Substitutions in a nanobody against a peptidylprolyl isomerase

The target is a peptidylprolyl isomerase, an enzyme that interconverts the cis and trans forms of peptide bonds preceding proline. The site is a largely aromatic pocket bordered by loops and a short polar helix.

Target sequence: MSAQLEKKVLTPGDGVTKPQAGKKVTVHYDGRFPDGKQFDSSRSRGKPFQFTLGAGEVIKGWDQGVATMTLGEKALFTIPYQLAYGERGYPPVIPPKATLVFEVELLAV

Starting nanobody sequence: QLQLVESGGGLVQAGGSMRLSCAASRNINNRPMGWHRQAPGKQRELVAKIIMGLTDYADSVKGRFTISRDNTKNTVYLQMNSLKVEDTAVYYCAAYDVMRGKAYWGQGTQVTVSS

Here is the predicted structure of the unmutated complex.
């Protein structure tokens, strides 16, 4: 069964500088539900979010999606619940079986 | 790392009011936040949450409690009115790190409502 990550490029990156599995990446993100309601944003806090790519530190849809980006890219990811928080969600913020929409900007690799 | 410190708890008579504060060590603008409580012998329960300015409450406190935040002070509040003895609990502030699937918790502040 193919619950698939969807990607829409909003701003192209440099096309050549790719993030590496096992290395830290730095992003800004805006998270929302499909109806447009936001649940979090790193931008309004003024501090980018860092994580180790491909290490399971974040939901699967992020590990898969960010791996496809190049430096400076801004992309919109629609992440089905199977690649996010699944049947359980993440109470009290993410309900069960929630599809998530993230705008992600790759700031550093 | 994000640290949360609750204050404002104490002893209050039934029917009274009290305001709890939760001071954050880092910017909490647009971060999903909540208040939970744990009464003696009971499980910790969500009392109120604020997500991007939208608020929601447990049925047991709806109409009596109000969550708010002041992003300029990195502080979340819980205004508690018409307090009842069953509101007696340790109240915990939570900040949710949705991306990592974890939460940051304060140490808690005791609220005791006397009859």
């Amino acid at each position: 069964m193919s619950a698939q990550l969807e990607k829409k490029v909003l701003t192209p990156g440099d096309g050549v500088t790719k993030p590496q599995a096992g290395k830290k990446v730095t992003v800004h993100y805006d998270g929302r539900f499909p109806d447009g309601k936001q649940f979090d944003s790193s931008r309004s806090r003024g501090k980018p979010f860092q994580f180790t790519l491909g290490a399971g530190e974040v939901i699967k849809g992020w590990d898969q999606g960010v791996a496809t980006m190049t430096l400076g890219e801004k992309a919109l990811f629609t992440i089905p619940y199977q690649l996010a928080y699944g049947e359980r969600g993440y109470p009290p913020v993410i309900p069960p079986k929630a599809t998530l929409v993230f705008e992600v900007e790759l700031l550093a690799v | 790392q994000l640290q949360l410190v609750e204050s404002g708890g104490g002893l209050v008579q039934a029917g009274g009011s009290m305001r709890l504060s939760c001071a954050a060590s880092r910017n909490i603008n647009n971060r999903p936040m909540g208040w939970h409580r744990q009464a003696p012998g009971k499980q910790r329960e969500l009392v109120a949450k604020i997500i991007m300015g939208l608020t929601d409450y447990a049925d047991s406190v709806k109409g009596r409690f109000t969550i708010s935040r002041d992003n300029t002070k990195n502080t979340v509040y819980l205004q508690m009115n018409s307090l009842k003895v069953e509101d007696t609990a340790v109240y915990y502030c939570a900040a949710y790190d949705v991306m990592r699937g974890k939460a940051y918790w304060g140490q808690g502040t005791q609220v005791t409502v006397s009859s």

All structures here, and all judgments of how a change affects binding, are computed rather than measured. Numbering runs sequentially along each chain and follows no antibody scheme.

At the start, the nanobody's third binding loop, CDR3, reaches target Tyr29, Phe49, Trp62, Tyr85 and Phe102. CDR1 lies against target Ser44 and Arg45, and CDR2 against target Gln38 to Asp40. Several parts of the binder meet the target loop from Tyr90 to Ile94. Each trial alters the working design, meaning the best binder so far, and is compared with it.

1. With lysine in place of Arg31 and tryptophan in place of Val98, the predicted interface is far worse than that of the working design. Arg31 originally rests against target Arg45 despite their like charges, while Val98 sits among target Phe39, Tyr85, Tyr90, Val93 and Ile94. The variant cannot be placed reliably, so its contacts are unknown. Tryptophan may be too large for the valine's space, but the two substitutions cannot be judged separately.

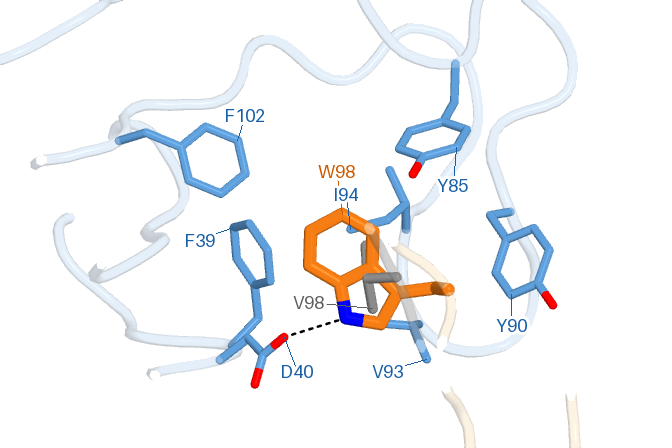
Tryptophan in place of Val98 near target Phe39, Tyr85, Tyr90 and Val93, with the old side chain gray, the new one orange and target residues blue. Dashes in these pictures mark polar contacts in a single prediction; the discussion ignores those that don't recur across predictions.

2. If the binder is given glycine in place of Lys102, it is expected to bind worse. The backbone hydrogen bond to target Tyr90 survives. Nearby, binder Val98 loses its packing against target Tyr85, and binder Gly101 gains a backbone hydrogen bond to that tyrosine. Two consecutive glycines may leave CDR3 too flexible.

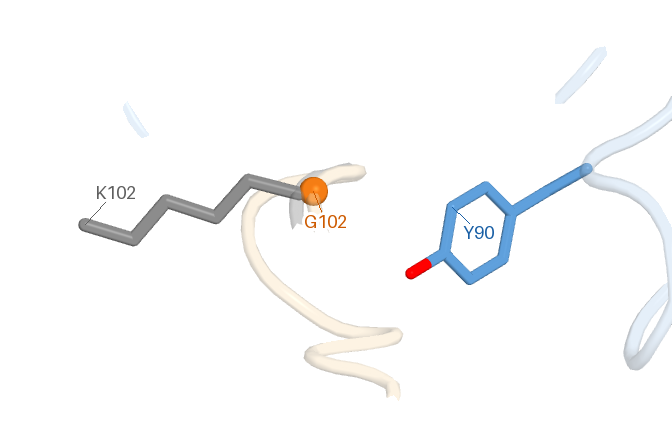
Glycine in place of Lys102, beside target Tyr90.

3. For glutamate in place of Tyr96, predicted binding is lower. The tyrosine lies against target Pro92 and Val93. Glutamate keeps the Val93 contact and adds packing and a hydrogen bond with target Tyr90, but leaves Pro92. An aromatic ring probably suits this nonpolar surface better than a carboxylate, which is costly to remove from water.

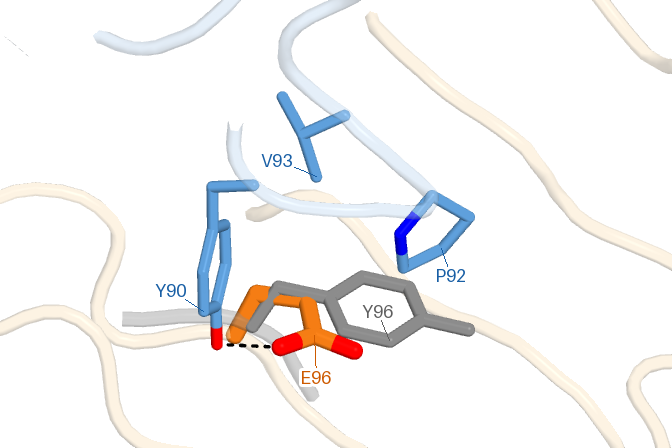
Glutamate in place of Tyr96, with target Tyr90, Pro92 and Val93.

4. On this prediction, aspartate in place of Asn27 and glycine in place of Met99 would make binding much weaker. Beforehand, Asn27 touches target Arg45 and hydrogen bonds to its backbone, and Met99 nestles among target Tyr29, Phe49, Trp62 and Phe102. No trustworthy arrangement of the complex emerges afterward. Emptying the aromatic pocket is a plausible cause, although the aspartate may contribute.

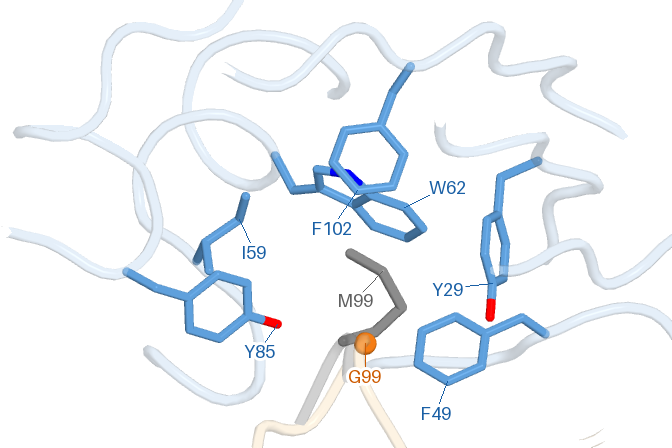
Glycine in place of Met99, among target Tyr29, Phe49, Trp62 and Phe102.

5. With serine in place of Arg31 and valine in place of Pro32, the modelled interface is worse than the working design's. Serine removes the like-charge pairing with target Arg45 but finds no stable contact of its own. Valine keeps the proline's contact with target Val93 and loses that with Asp40. Binder Asn27 also lets go of target Arg45, suggesting that the pair unsettles CDR1.

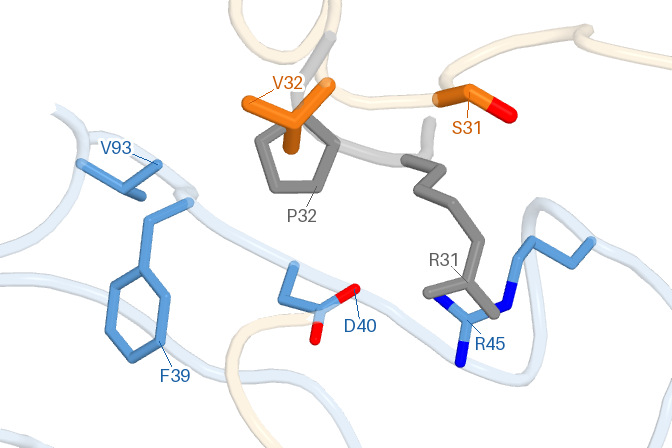
Serine in place of Arg31 and valine in place of Pro32, with target Asp40, Arg45 and Val93.

6. Given valine in place of Asn29, the binder is expected to bind about as well as before. Asparagine makes hydrogen bonds with target Ser44, whereas valine only leans against it. Those bonds seem to add little, perhaps because water can replace them. The working design keeps Asn29.

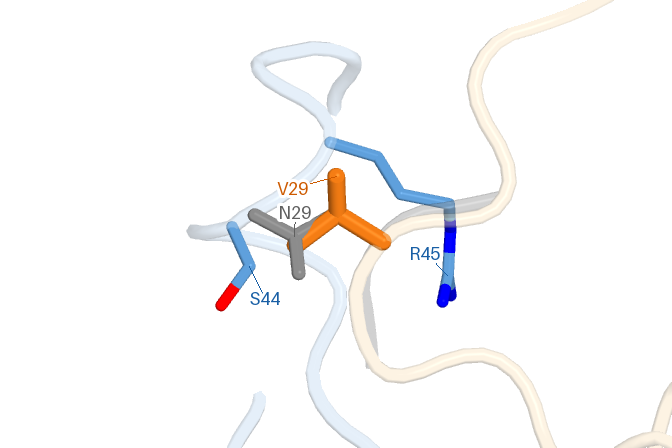
Valine in place of Asn29, beside target Ser44 and Arg45.

7. For serine in place of Asn30 and asparagine in place of Arg100, computed binding is far lower. Position 30 trades its hydrogen bond and packing with target Ser44 for a bond to the backbone of target Ser41. Arg100 lies on target Phe49 and bonds to the backbone of Gln50, while the shorter asparagine only grazes target Phe49 and Glu57. Other CDR1 contacts with the helix also disappear, so losses in two loops may be adding up.

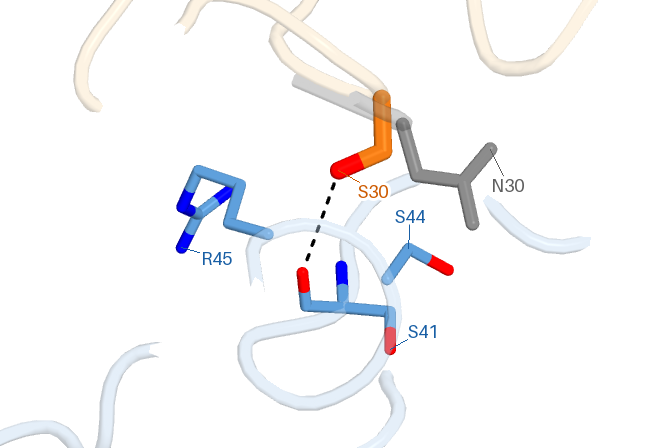
Serine in place of Asn30, with target Ser41, Ser44 and Arg45.

8. Alanine in place of Pro32 and threonine in place of Arg100 would, on this prediction, make binding weaker. Alanine still meets target Val93 but no longer Asp40. Threonine scarcely reaches target Phe49 and lacks the bond to Gln50, and binder Asn27 and Asn29 lose contacts with the helix. The missing rigidity of proline, the missing reach of arginine, or both could be responsible.

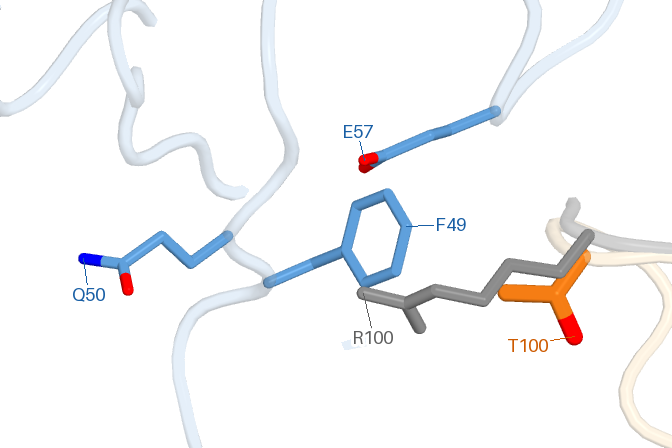
Threonine in place of Arg100, with target Phe49, Gln50 and Glu57.

9. With tyrosine in place of Ile51, the predicted interface is far worse than the working design's. Isoleucine fits against target Phe39 and Val93. Tyrosine keeps Phe39 and extends to target Phe33 but gives up Val93, and binder Val98 loses its own contact with Phe39. The larger ring probably disturbs a closely fitted hydrophobic cluster.

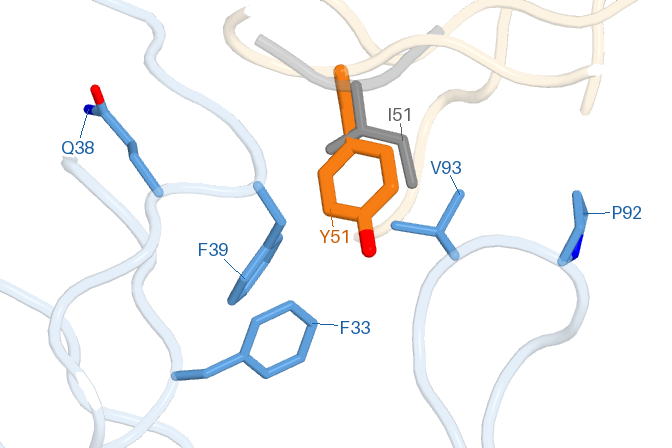
Tyrosine in place of Ile51, with target Phe33, Phe39 and Val93.

10. If the binder is given aspartate in place of Leu54, it is predicted to bind better. Leucine hardly meets target Lys37, whereas aspartate forms a salt bridge with it. Pairing opposite charges appears to outweigh a lost backbone hydrogen bond between binder Asn29 and target Ser44. Asp54 enters the working design.

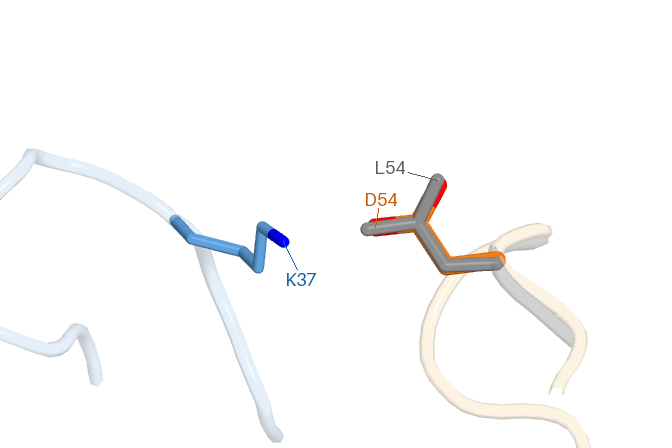
Aspartate in place of Leu54, beside target Lys37.

11. For arginine in place of Gly101, modelled binding is higher. Glycine only brushes target Tyr90. Arginine lies against target Val58 and Tyr85 and hydrogen bonds to the backbone of target Gly56, Glu57 and Val58. Its long stem offers packing and its tip suits backbone carbonyls, though this trial alone cannot say which matters. Arg101 is carried forward.

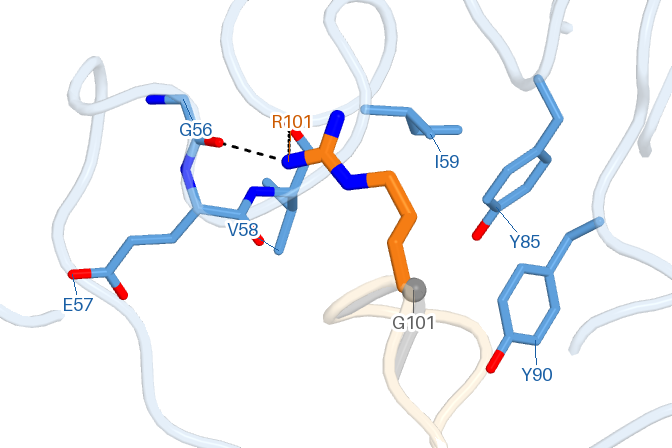
Arginine in place of Gly101, with target Gly56, Glu57, Val58, Tyr85 and Tyr90.

12. On this prediction, methionine in place of Arg101 would leave binding about the same. The arginine's hydrogen bonds and its contact with target Val58 go, and methionine settles against target Tyr85 and Tyr90. This suggests that a long side chain filling the space beside Tyr85 matters more than charge. The working design retains arginine.

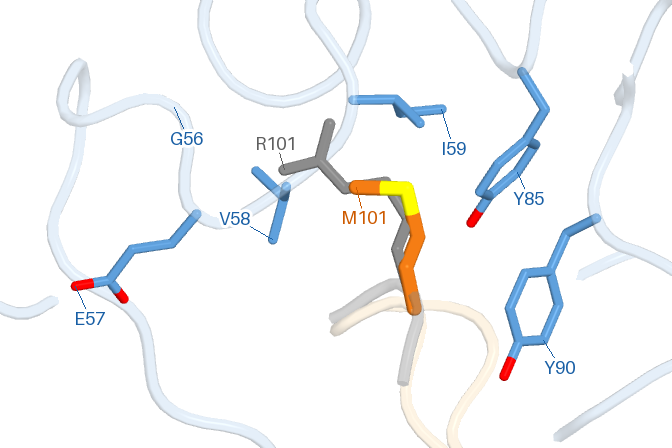
Methionine in place of Arg101, with target Val58, Tyr85 and Tyr90.

13. With aspartate in place of Asn30 and aspartate in place of Ala103, the computed interface is better than that of the working design. Asp30 keeps the hydrogen bond to target Ser44, though not the packing. Where Ala103 offers target Tyr90 only a backbone hydrogen bond, Asp103 both bonds to it and presses against it, and the backbone of binder Arg101 gains a bond to it too. The benefit could come from this fuller hold on Tyr90, from a negative charge near target Arg45, or from both. Both substitutions are kept.

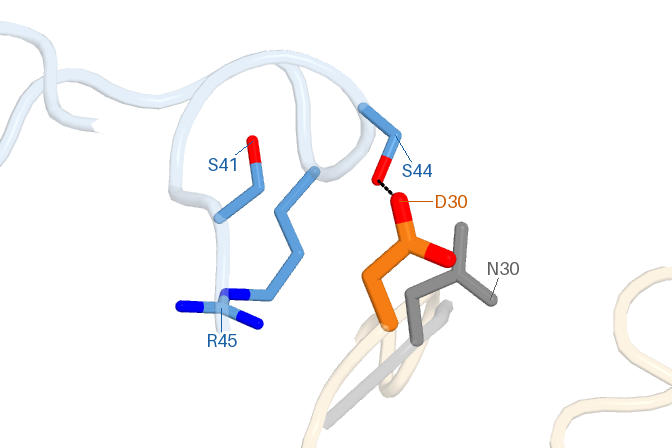
Aspartate in place of Asn30, with target Ser41, Ser44 and Arg45.

14. If this updated binder is given methionine in place of Arg101, it is expected to bind much the same. Methionine preserves the packing against target Val58, Tyr85 and Tyr90 and the backbone bond to Tyr90. The arginine's bonds to the backbone of target Gly56 through Val58 again appear dispensable. Arg101 stays.

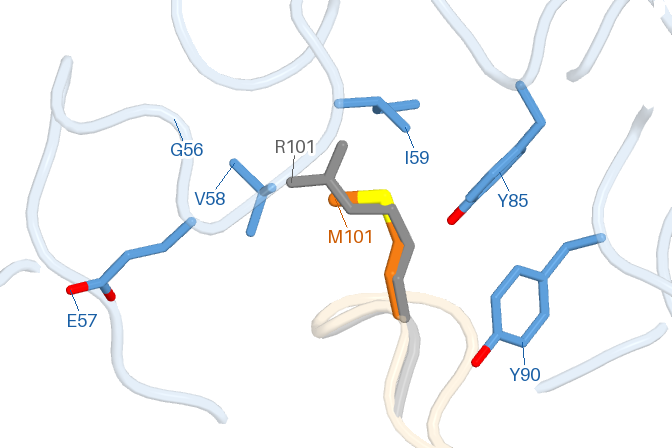
Methionine in place of Arg101, with target Gly56, Glu57, Val58, Tyr85 and Tyr90.

15. For tyrosine in place of Val98, predicted binding is lower. Tyrosine retains the valine's contacts with target Tyr85, Val93 and Ile94, adds target Phe39, Asp40 and Tyr90, and hydrogen bonds to Asp40. However, binder Pro32 loses target Asp40, and binder Arg31 and the Asn29 backbone lose target Arg45. The bulky ring may gain its contacts at the expense of CDR1, a reason to look beyond the substituted residue.

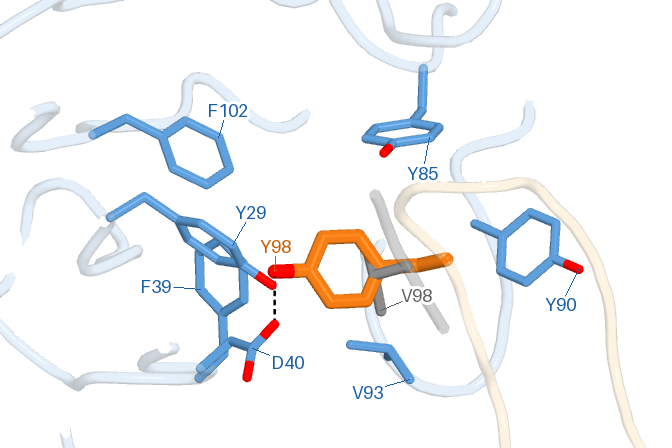
Tyrosine in place of Val98, with target Phe39, Asp40, Tyr85, Tyr90 and Val93.

16. Tyrosine in place of Asn29 would make little difference to binding on this prediction. It still touches target Ser44 but lacks the asparagine's hydrogen bonds with target Ser44 and Arg45. Binder Asp30 gains packing against Ser44, while binder Arg31 and Pro32 lose the same contacts as in trial 15. Those losses alone therefore seem insufficient to explain that earlier result. Asn29 remains.

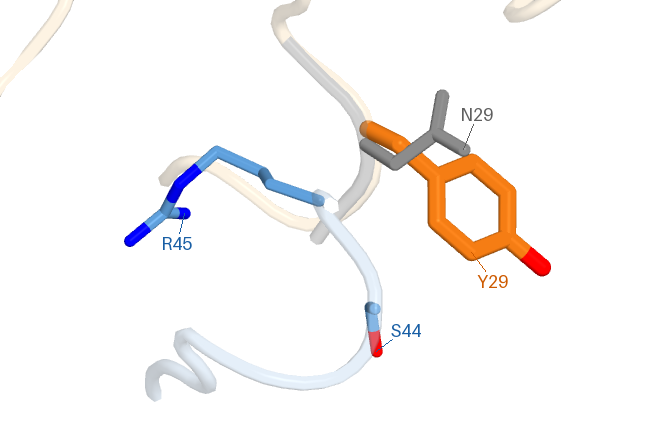
Tyrosine in place of binder Asn29, beside target Ser44 and Arg45.

17. With alanine in place of Asn29, the modelled interface is about equal to the working design's. Alanine keeps the packing against target Ser44 and the backbone bond to target Arg45, giving up the bond to the Ser44 backbone. Binder Asp30 again picks up packing with Ser44. Side-chain size seems to matter little here, and the working design is unchanged.

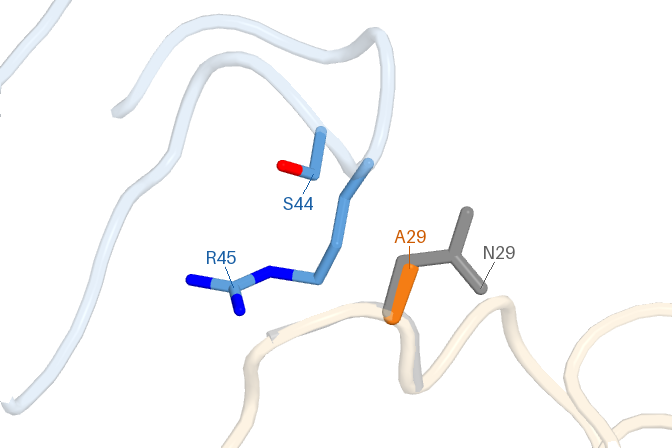
Alanine in place of Asn29, beside target Ser44 and Arg45.

18. If the binder is given proline in place of Arg100, it is predicted to bind worse. Proline still meets target Phe49, but the hydrogen bond to the backbone of target Gln50 is gone. Binder Asn27 and Asn29 also lose contacts with the helix, and new packing elsewhere apparently fails to compensate. Proline cannot donate a hydrogen bond and restricts the backbone, either of which could account for the decline.

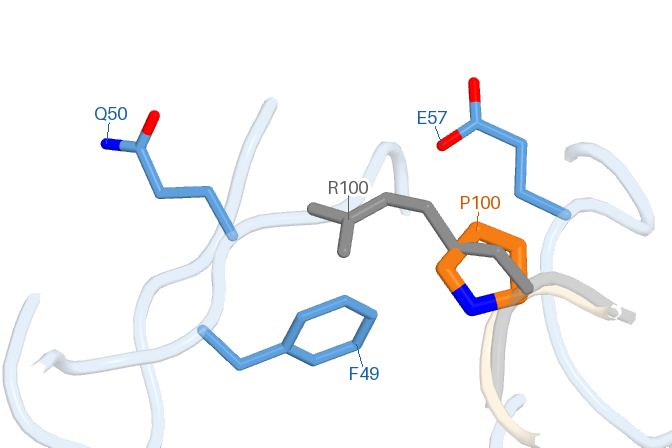
Proline in place of Arg100, with target Phe49, Gln50 and Glu57.

The best design overall is that of trial 13, with aspartate in place of Asn30, Leu54 and Ala103, and arginine in place of Gly101. Its predicted binding is far better than that of the start, and its interface is modelled with confidence.

Final nanobody sequence: QLQLVESGGGLVQAGGSMRLSCAASRNINDRPMGWHRQAPGKQRELVAKIIMGDTDYADSVKGRFTISRDNTKNTVYLQMNSLKVEDTAVYYCAAYDVMRRKDYWGQGTQVTVSS

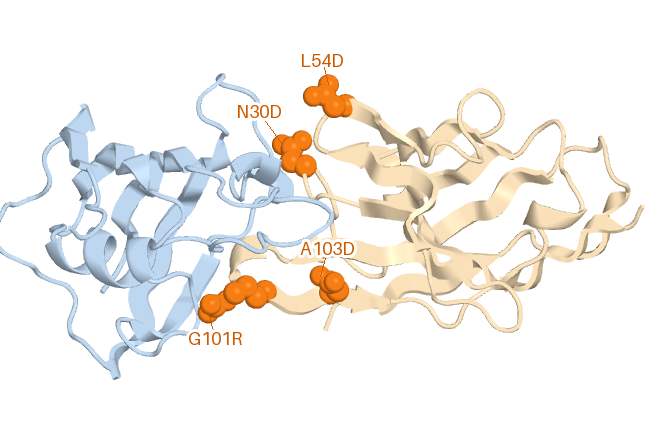
The whole final complex, with the target pale blue, the binder pale orange and the side chains that differ from the start as orange spheres.

Against this target, the predictions favor a closely fitted hydrophobic center. Binder Met99 occupies the aromatic pocket, compact branched side chains suit positions 51 and 98, and Tyr96 covers target Pro92 and Val93. Position 101 benefits from a long side chain against target Tyr85, with arginine and methionine serving about equally. Around that center, the predictions favor an acid at 54 facing target Lys37, arginine at 100 reaching target Phe49 and Gln50, and aspartates at 30 and 103, tested only as a pair, beside target Ser44 and Tyr90. Binder position 29 accepts small and large side chains alike.

The predictions disfavor large rings at binder positions 51 and 98, glutamate at 96, proline at 100 and glycine at 102. On the less certain evidence of paired substitutions, they also favor leaving binder Arg31, Pro32 and Met99 as they are.